Student: The target is an anti-anti-sigma factor from Paenibacillus.

Target sequence: MHLQVETVFEESEYTIMLKGLVDYSTIDQFSFHPPEQTSQITLDLSEVEFIDSTGIGTILSVIHYAGERQIGVEFEGLNDATQELFETLGVFKIMEALLRERC

Starting antibody Fv: VH: QVQLQQSGPGLVKPSQTLSLTCGISGDSISSVLYAWNWLRQSPSRGLEWLGRTYYLSEWRNDYAVSMKSRITINPDTSRNQFSLQLNSVTPEDTAVYYCARLKRRFKAGGPGRIEVWGRGTLVTVSS VL: QSVLTQPPSASGTPGQRVTISCSGSSSIIENTSVNWYQQVPGKPPKLLIYYDNRRPSGVSDRFSGSKSGTSASLAISGLQSEDEADYYCEAYDSSLGEIVFGGGTKLTVL

Co-folded model of the target and the binder:
Amino acid sequence: MHLQVETVFEESEYTIMLKGLVDYSTIDQFSFHPPEQTSQITLDLSEVEFIDSTGIGTILSVIHYAGERQIGVEFEGLNDATQELFETLGVFKIMEALLRERC
Amino acid sequence: QVQLQQSGPGLVKPSQTLSLTCGISGDSISSVLYAWNWLRQSPSRGLEWLGRTYYLSEWRNDYAVSMKSRITINPDTSRNQFSLQLNSVTPEDTAVYYCARLKRRFKAGGPGRIEVWGRGTLVTVSS
Amino acid sequence: QSVLTQPPSASGTPGQRVTISCSGSSSIIENTSVNWYQQVPGKPPKLLIYYDNRRPSGVSDRFSGSKSGTSASLAISGLQSEDEADYYCEAYDSSLGEIVFGGGTKLTVL
């Protein structure tokens, strides 16, 4: 089993827990369906064994979904290596643009 | 497991600069998950947020409007700590000062939650 | 004068349910999340409720939060003597970019 995706919904918070490999070989195993009342999505990466630039696409899909619906995004278990990958691929700049209110 | 260790003098004379330091164990100050805050508490004004420093692609600061002319909060990544400097203090600045870790939520307006607090440092401003 | 208004005191007897209110403007209470902190004398504040109604791990389910319009509420069921503390609501003023606190409520357990 290369990727496990566990989801929990409680009190408007939708938690996505990723376990194992988040890469080209496992991207088809990722899906998520937040209920309409979702106001918060938490991506828990604490059990991710490996993530690459292709796997970042799954993270970006969540960020885009949240940005379109003004849903808050949090991360859990973001280690230094994954943070550096996010920085290199501009994930934080995308989050700031999509999750920031513009006047 | 995360702990915040405050240090600094408890007595400061009027017109001088209040300086405090908060050491962080169990987290990196450069984690994008968190913002590093200073707050204070006094009987007359209650609990007040003073400002924060945090990393998101670059180091950023936000300060309370009432404090902006006197406050500086700086990260020190090599020591994994952050500081508070409050200039030109008066007796009204007498308070218990707290450092705190805020867990960030990425959303317009940027609210999060303060999860971890330092033990507090009483700073008395008196001649 | 606090942007968030709390009653200065509240009281109850063991086993009762008490509520503590926090009110403010629509732009702060209605449009941002409300967090609650408990402060036992001599200790720093402790996160009790976040994002209106969520409990951190380790916080008793006797504590609950809710929000309606421009008012948020903290409820404590099955009141116990160790619940005697100060309680603060917190929200965000996005126009100023500031975290703001209520004035606090001293809860006395009779």

Tutor: All structures and binding outcomes here are computer predictions, with designs judged by a model's score for the interface and nothing measured.

Student: Numbering each chain sequentially, with H: and L: for the binder's heavy and light chains and no prefix for the target, what does H:L33E do?

Tutor: It gives a better predicted binder and becomes the current lead. In CDR-H1, leucine rests against F75 and L78. Glutamate keeps both contacts and adds hydrogen bonds to the backbone of G77 and L78. Those bonds probably outweigh the cost of lying against the similarly charged E76.

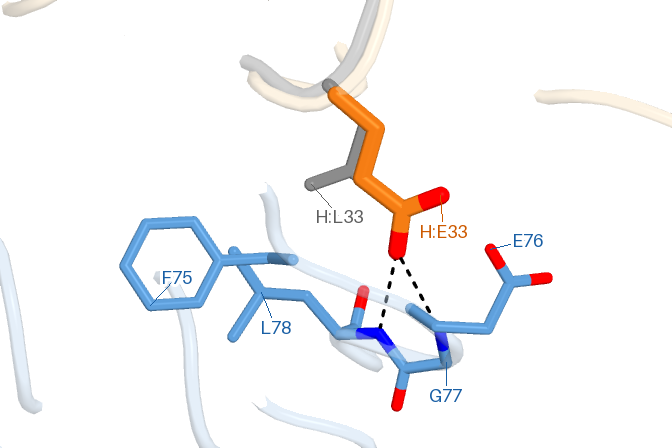
H:L33E beside F75, E76, G77 and L78, with the old side chain gray, the new one orange and target residues blue. These views use one predicted model apiece and draw its polar contacts as dashes; only those that persist from model to model count as bonds in the text.

Student: What about H:F106W, in CDR-H3?

Tutor: The swap is predicted to be neutral, so phenylalanine stays. Tryptophan preserves the backbone hydrogen bond with V73 and the contacts with M95 and L99, but no longer packs against V73 or F75. Either large aromatic seems to suit this hydrophobic patch.

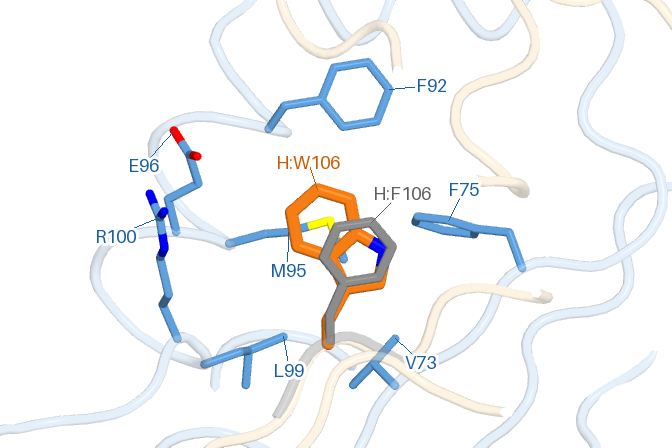
H:F106W with V73, F75, M95 and L99.

Student: And H:R60L/H:R113K/L:Y50R together?

Tutor: This variant is level with the current lead by the score, and isn't kept. H:60, in CDR-H2, gives up its salt bridge with E96, while lysine at H:113 maintains the one with E74. Framework residue L:50 gains a bridge to E13, and L:R54 gains one to E10. The gains and the loss may cancel.

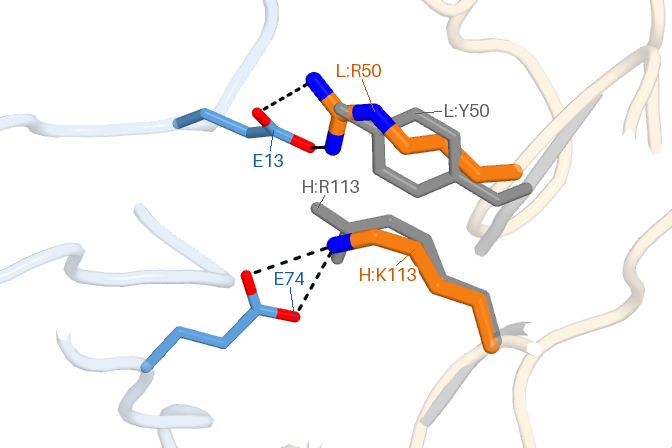
H:R113K and L:Y50R with E74 and E13.

Student: How does H:E33L/H:K103H/H:K107F fare?

Tutor: It is neither a better nor a poorer predicted binder, so the current lead stands. H:33 loses its hydrogen bonds to the target backbone, and H:103 loses its salt bridge with E76. Meanwhile H:107, where lysine touches only G72, now reaches I63, A66, G67, V73, L98 and L99. That hydrophobic contact may offset the polar losses, though the three effects aren't separated.

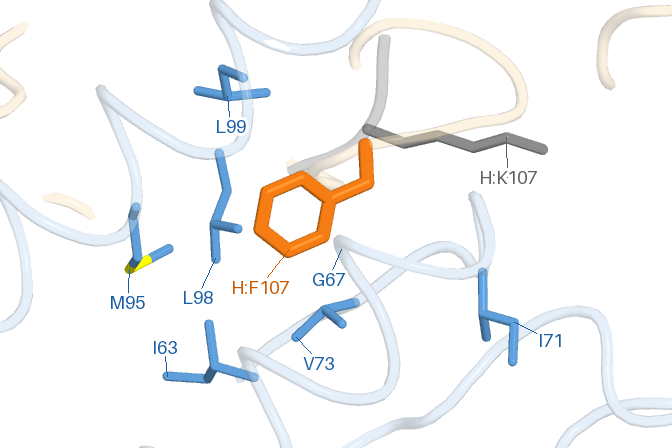
H:K107F among I63, G67, V73, L98 and L99.

Student: What happens with H:V32E/H:R52L/H:R104L?

Tutor: The combination is predicted to be deleterious and is dropped. Glutamate at H:32 still lies against Q83 and F92, H:52 has no stable contact either way, and H:104 only grazes the target. Elsewhere, backbone hydrogen bonds from H:S30 to Q83 and H:A108 to L99 disappear, and H:R60 sits near the positive R100. These shifts could explain the decline, but no single swap can be blamed.

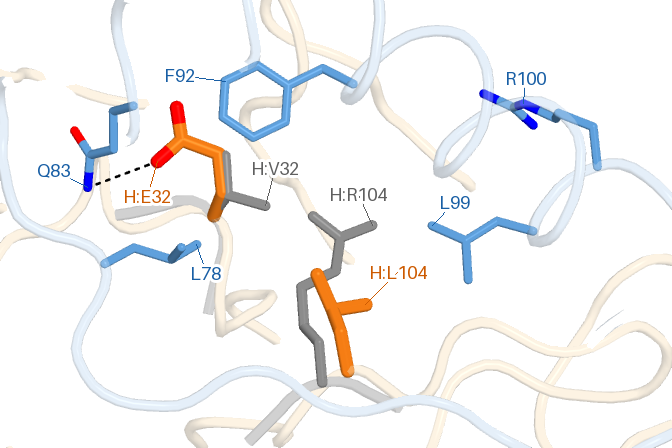
H:V32E and H:R104L with Q83, F92, L99 and R100.

Student: What of H:K103Y/L:Y50N/L:R54K?

Tutor: It is a far poorer predicted binder and is set aside. In the current lead, H:K103 pairs with E76 and L:R54, in CDR-L2, pairs with E13, which L:Y50 just brushes. The model cannot place this variant reliably, so there are no new contacts to explain the result.

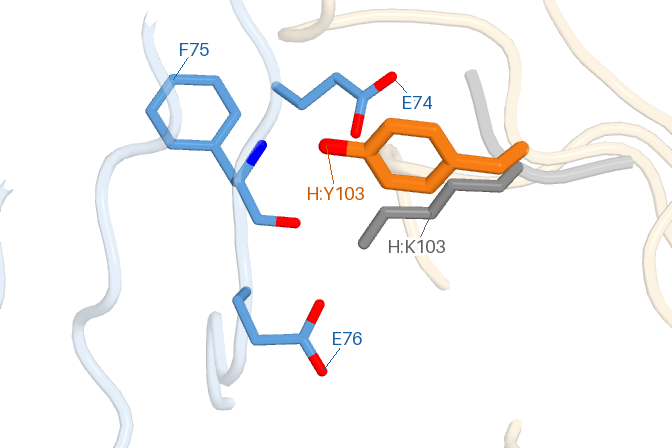
H:K103Y near E74, F75 and E76, with the variant laid onto the earlier design's pose.

Student: Does H:L56I change anything?

Tutor: It is predicted to be neutral, and leucine remains. This CDR-H2 leucine touches F92 and E96, whereas isoleucine touches only F92, and H:F106 also slips off L99. Those lost contacts appear to matter little.

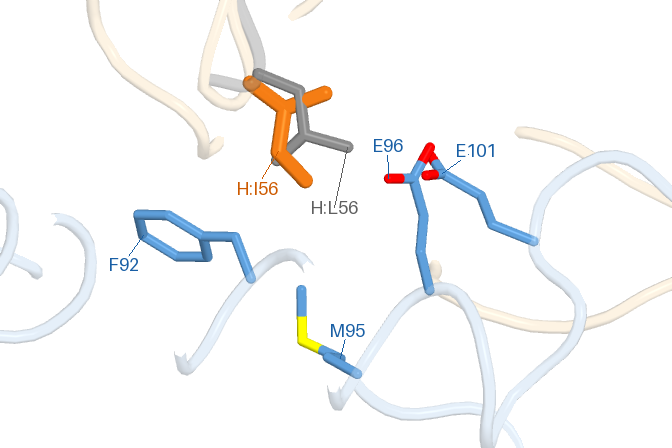
H:L56I beside F92, M95 and E96.

Student: How about H:F106T?

Tutor: That variant is far inferior by the score, so it is discarded. Threonine keeps the backbone bond with V73, adds another hydrogen bond there and still meets M95 and L99, but loses packing against V73 and F75. Tryptophan loses that packing too without penalty, so the likelier cause is that a small polar side chain fills this hydrophobic space poorly.

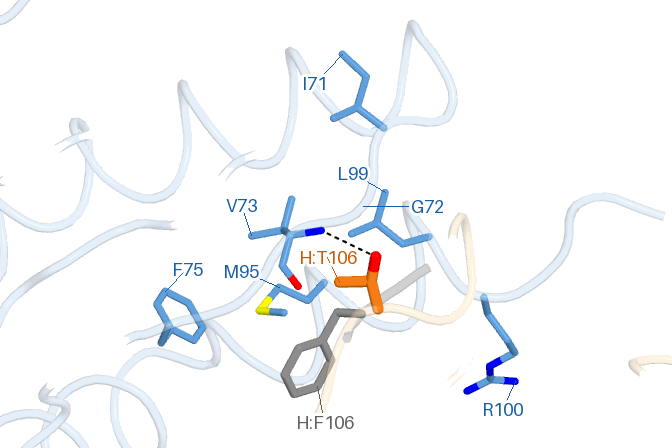
H:F106T with V73, F75, M95 and L99.

Student: And H:K103Y on its own?

Tutor: It is predicted to be strongly deleterious, and lysine stays. Tyrosine still lies against E74 and bonds to the F75 backbone, but cannot form the salt bridge with E76. Positive charge plausibly suits this acidic strand. Histidine also loses the bridge, in a neutral variant, so either its companion swaps compensate or tyrosine's bulk carries an extra cost.

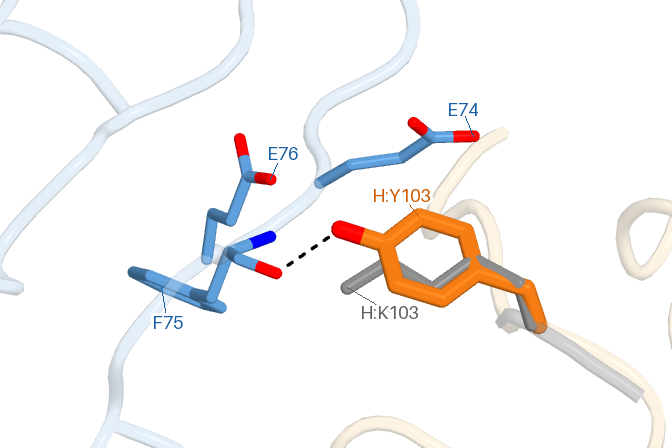
H:K103Y against E74, F75 and E76.

Student: What does H:R105D do, further along CDR-H3?

Tutor: It makes a much poorer predicted binder and isn't carried forward. Arginine lies across Q40, G72 and E74. Aspartate forms hydrogen bonds to Q40 and the V73 backbone, but brings a negative charge close to E74, and that repulsion probably dominates.

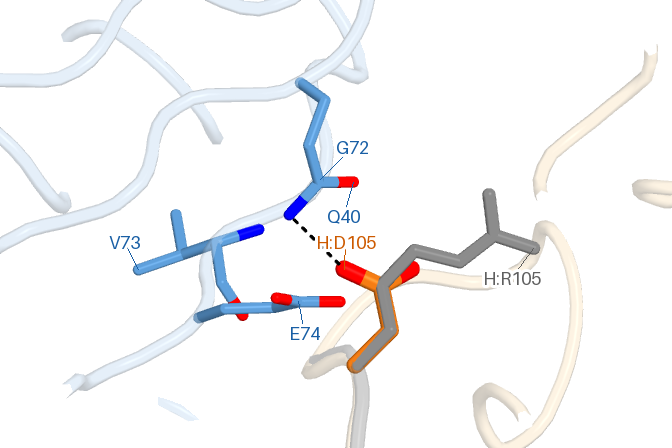
H:R105D with Q40, G72, V73 and E74.

Student: And H:R105Q at the same position?

Tutor: By the score it is about equal to the current lead, which keeps arginine. Glutamine hydrogen-bonds to Q40 and stays against G72 and E74. This suggests that positive charge is dispensable here, and that aspartate's trouble lies in being negative.

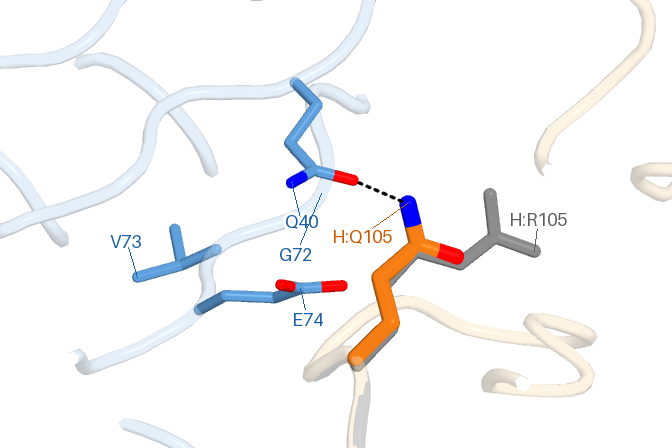
H:R105Q with Q40, G72, V73 and E74.

Student: What comes of H:K107L?

Tutor: This swap is predicted to be beneficial, and the variant becomes the current lead. Where lysine meets only G72, leucine nestles among I63, A66, V73, M95 and L98, and its backbone bonds to R102. Covering that hydrophobic surface apparently outweighs the contacts that H:F106 and H:A108 lose with L99. It also fits the idea that phenylalanine here offsets losses in the earlier triple swap.

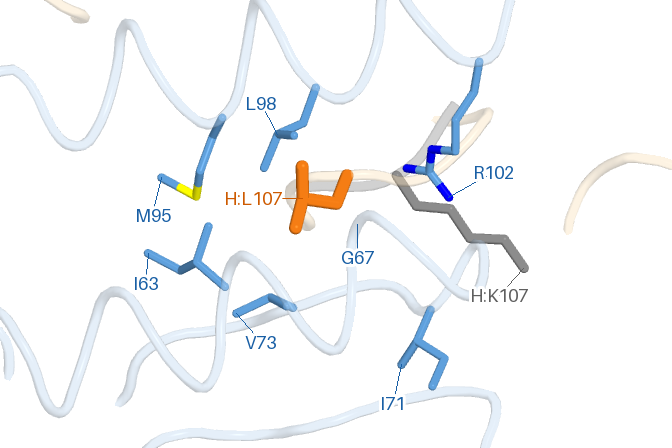
H:K107L among I63, V73, M95, L98 and R102.

Student: How does H:R60S/H:F106P/L:N53Q compare?

Tutor: It is far inferior by the score, leaving the current lead in place. Serine loses the E96 salt bridge, L:53 loses a faint contact with E11, and H:L107 leaves A66. Proline retains the V73 backbone bond and touches M95, but not F75. Given the threonine result, I suspect the missing aromatic ring, although this variant doesn't isolate it.

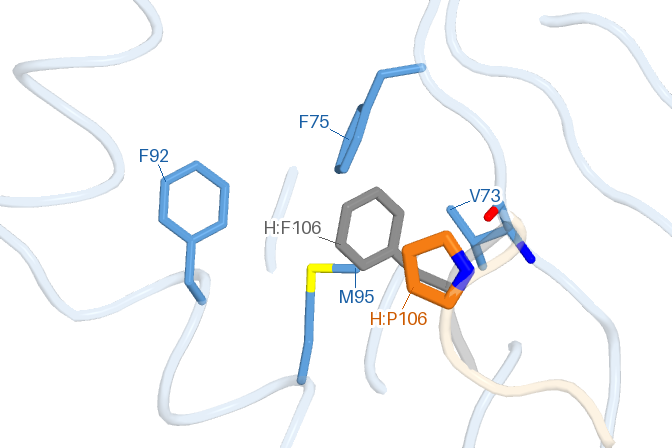
H:F106P with V73, F75, F92 and M95.

Student: What about H:V32A/H:R105Q/H:G109D?

Tutor: The result is a better predicted binder, and all three swaps enter the current lead. Alanine keeps Q83 and F92 but lets go of L78. Glutamine holds Q40 and G72 while losing S39 and E74. Aspartate reaches L99, where glycine has no lasting contact. H:F106 also gains F92, and H:S57 loses its bond to E87. These mixed changes don't clearly explain the gain, and no one swap earns the credit.

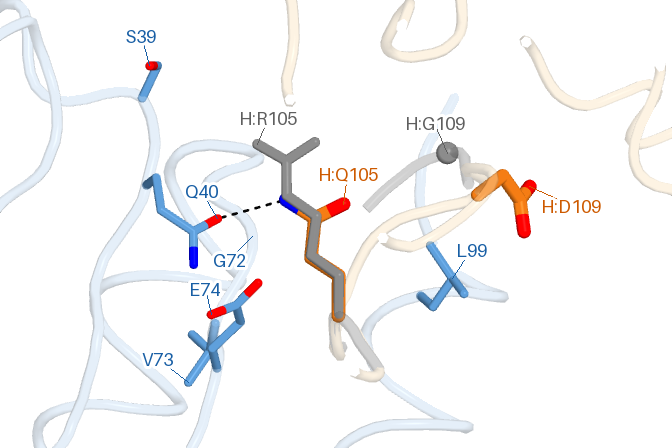
H:R105Q and H:G109D with S39, Q40, G72, E74 and L99.

Student: And H:L56W/H:R113Y/L:Y50N?

Tutor: Together they are predicted to be deleterious, so none is adopted. Tryptophan adds contact with E96 alongside F92, and L:50 stops brushing E13. Tyrosine at H:113 replaces the E74 salt bridge with a hydrogen bond and packing, while L:R55 loses its bridge to E11. Giving up two charge pairs may cost more than the new contacts return.

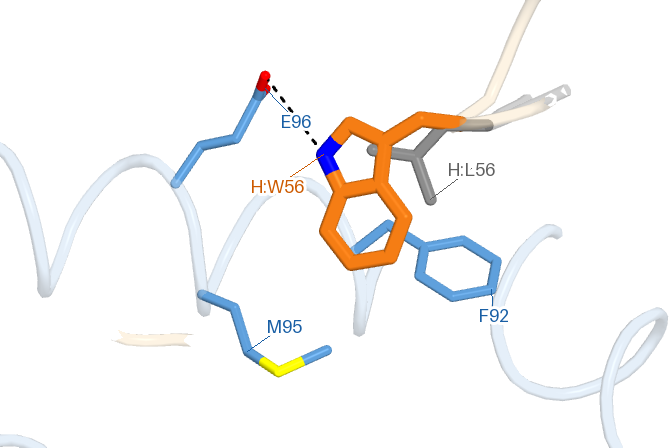
H:L56W beside F92, M95 and E96.

Student: Which design comes out best overall?

Tutor: The one carrying H:V32A/H:L33E/H:R105Q/H:K107L/H:G109D. It is a far better predicted binder than the start, with a confidently modelled interface.

Final sequence: VH: QVQLQQSGPGLVKPSQTLSLTCGISGDSISSAEYAWNWLRQSPSRGLEWLGRTYYLSEWRNDYAVSMKSRITINPDTSRNQFSLQLNSVTPEDTAVYYCARLKRQFLADGPGRIEVWGRGTLVTVSS VL: QSVLTQPPSASGTPGQRVTISCSGSSSIIENTSVNWYQQVPGKPPKLLIYYDNRRPSGVSDRFSGSKSGTSASLAISGLQSEDEADYYCEAYDSSLGEIVFGGGTKLTVL

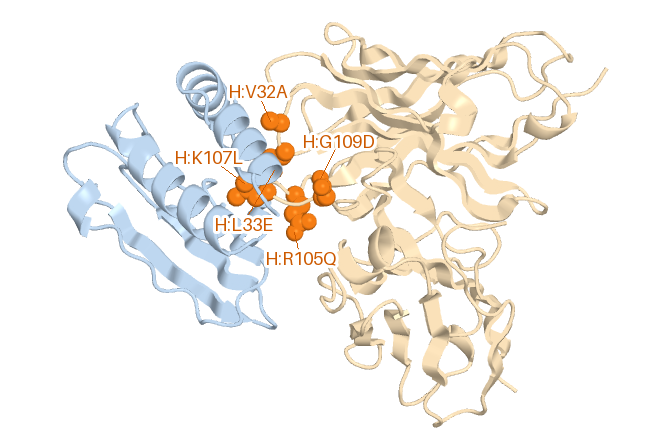
The whole final complex, with the target pale blue, the binder pale orange and side chains that differ from the start as orange spheres.

Student: So what does this target want from a binder?

Tutor: The predictions favor a CDR-H3 that bonds to the backbone of V73 and F75 and covers the neighboring hydrophobic surface. That means a large aromatic at H:106, against F75, F92 and M95, and a hydrophobic side chain such as leucine at H:107, reaching I63, A66 and L98. In CDR-H1, they favor glutamate at H:33, bonding to the backbone of G77 and L78, and accept alanine or valine at H:32.

They also favor positive partners for the target's glutamates: lysine at H:103 for E76, arginine or lysine at H:113 for E74, and L:R54 and L:R55 for E13 and E11. H:105 can be arginine or glutamine. The swaps to avoid, by these predictions, are aspartate at H:105 beside E74, tyrosine in place of H:K103, and a small side chain in place of the ring at H:106.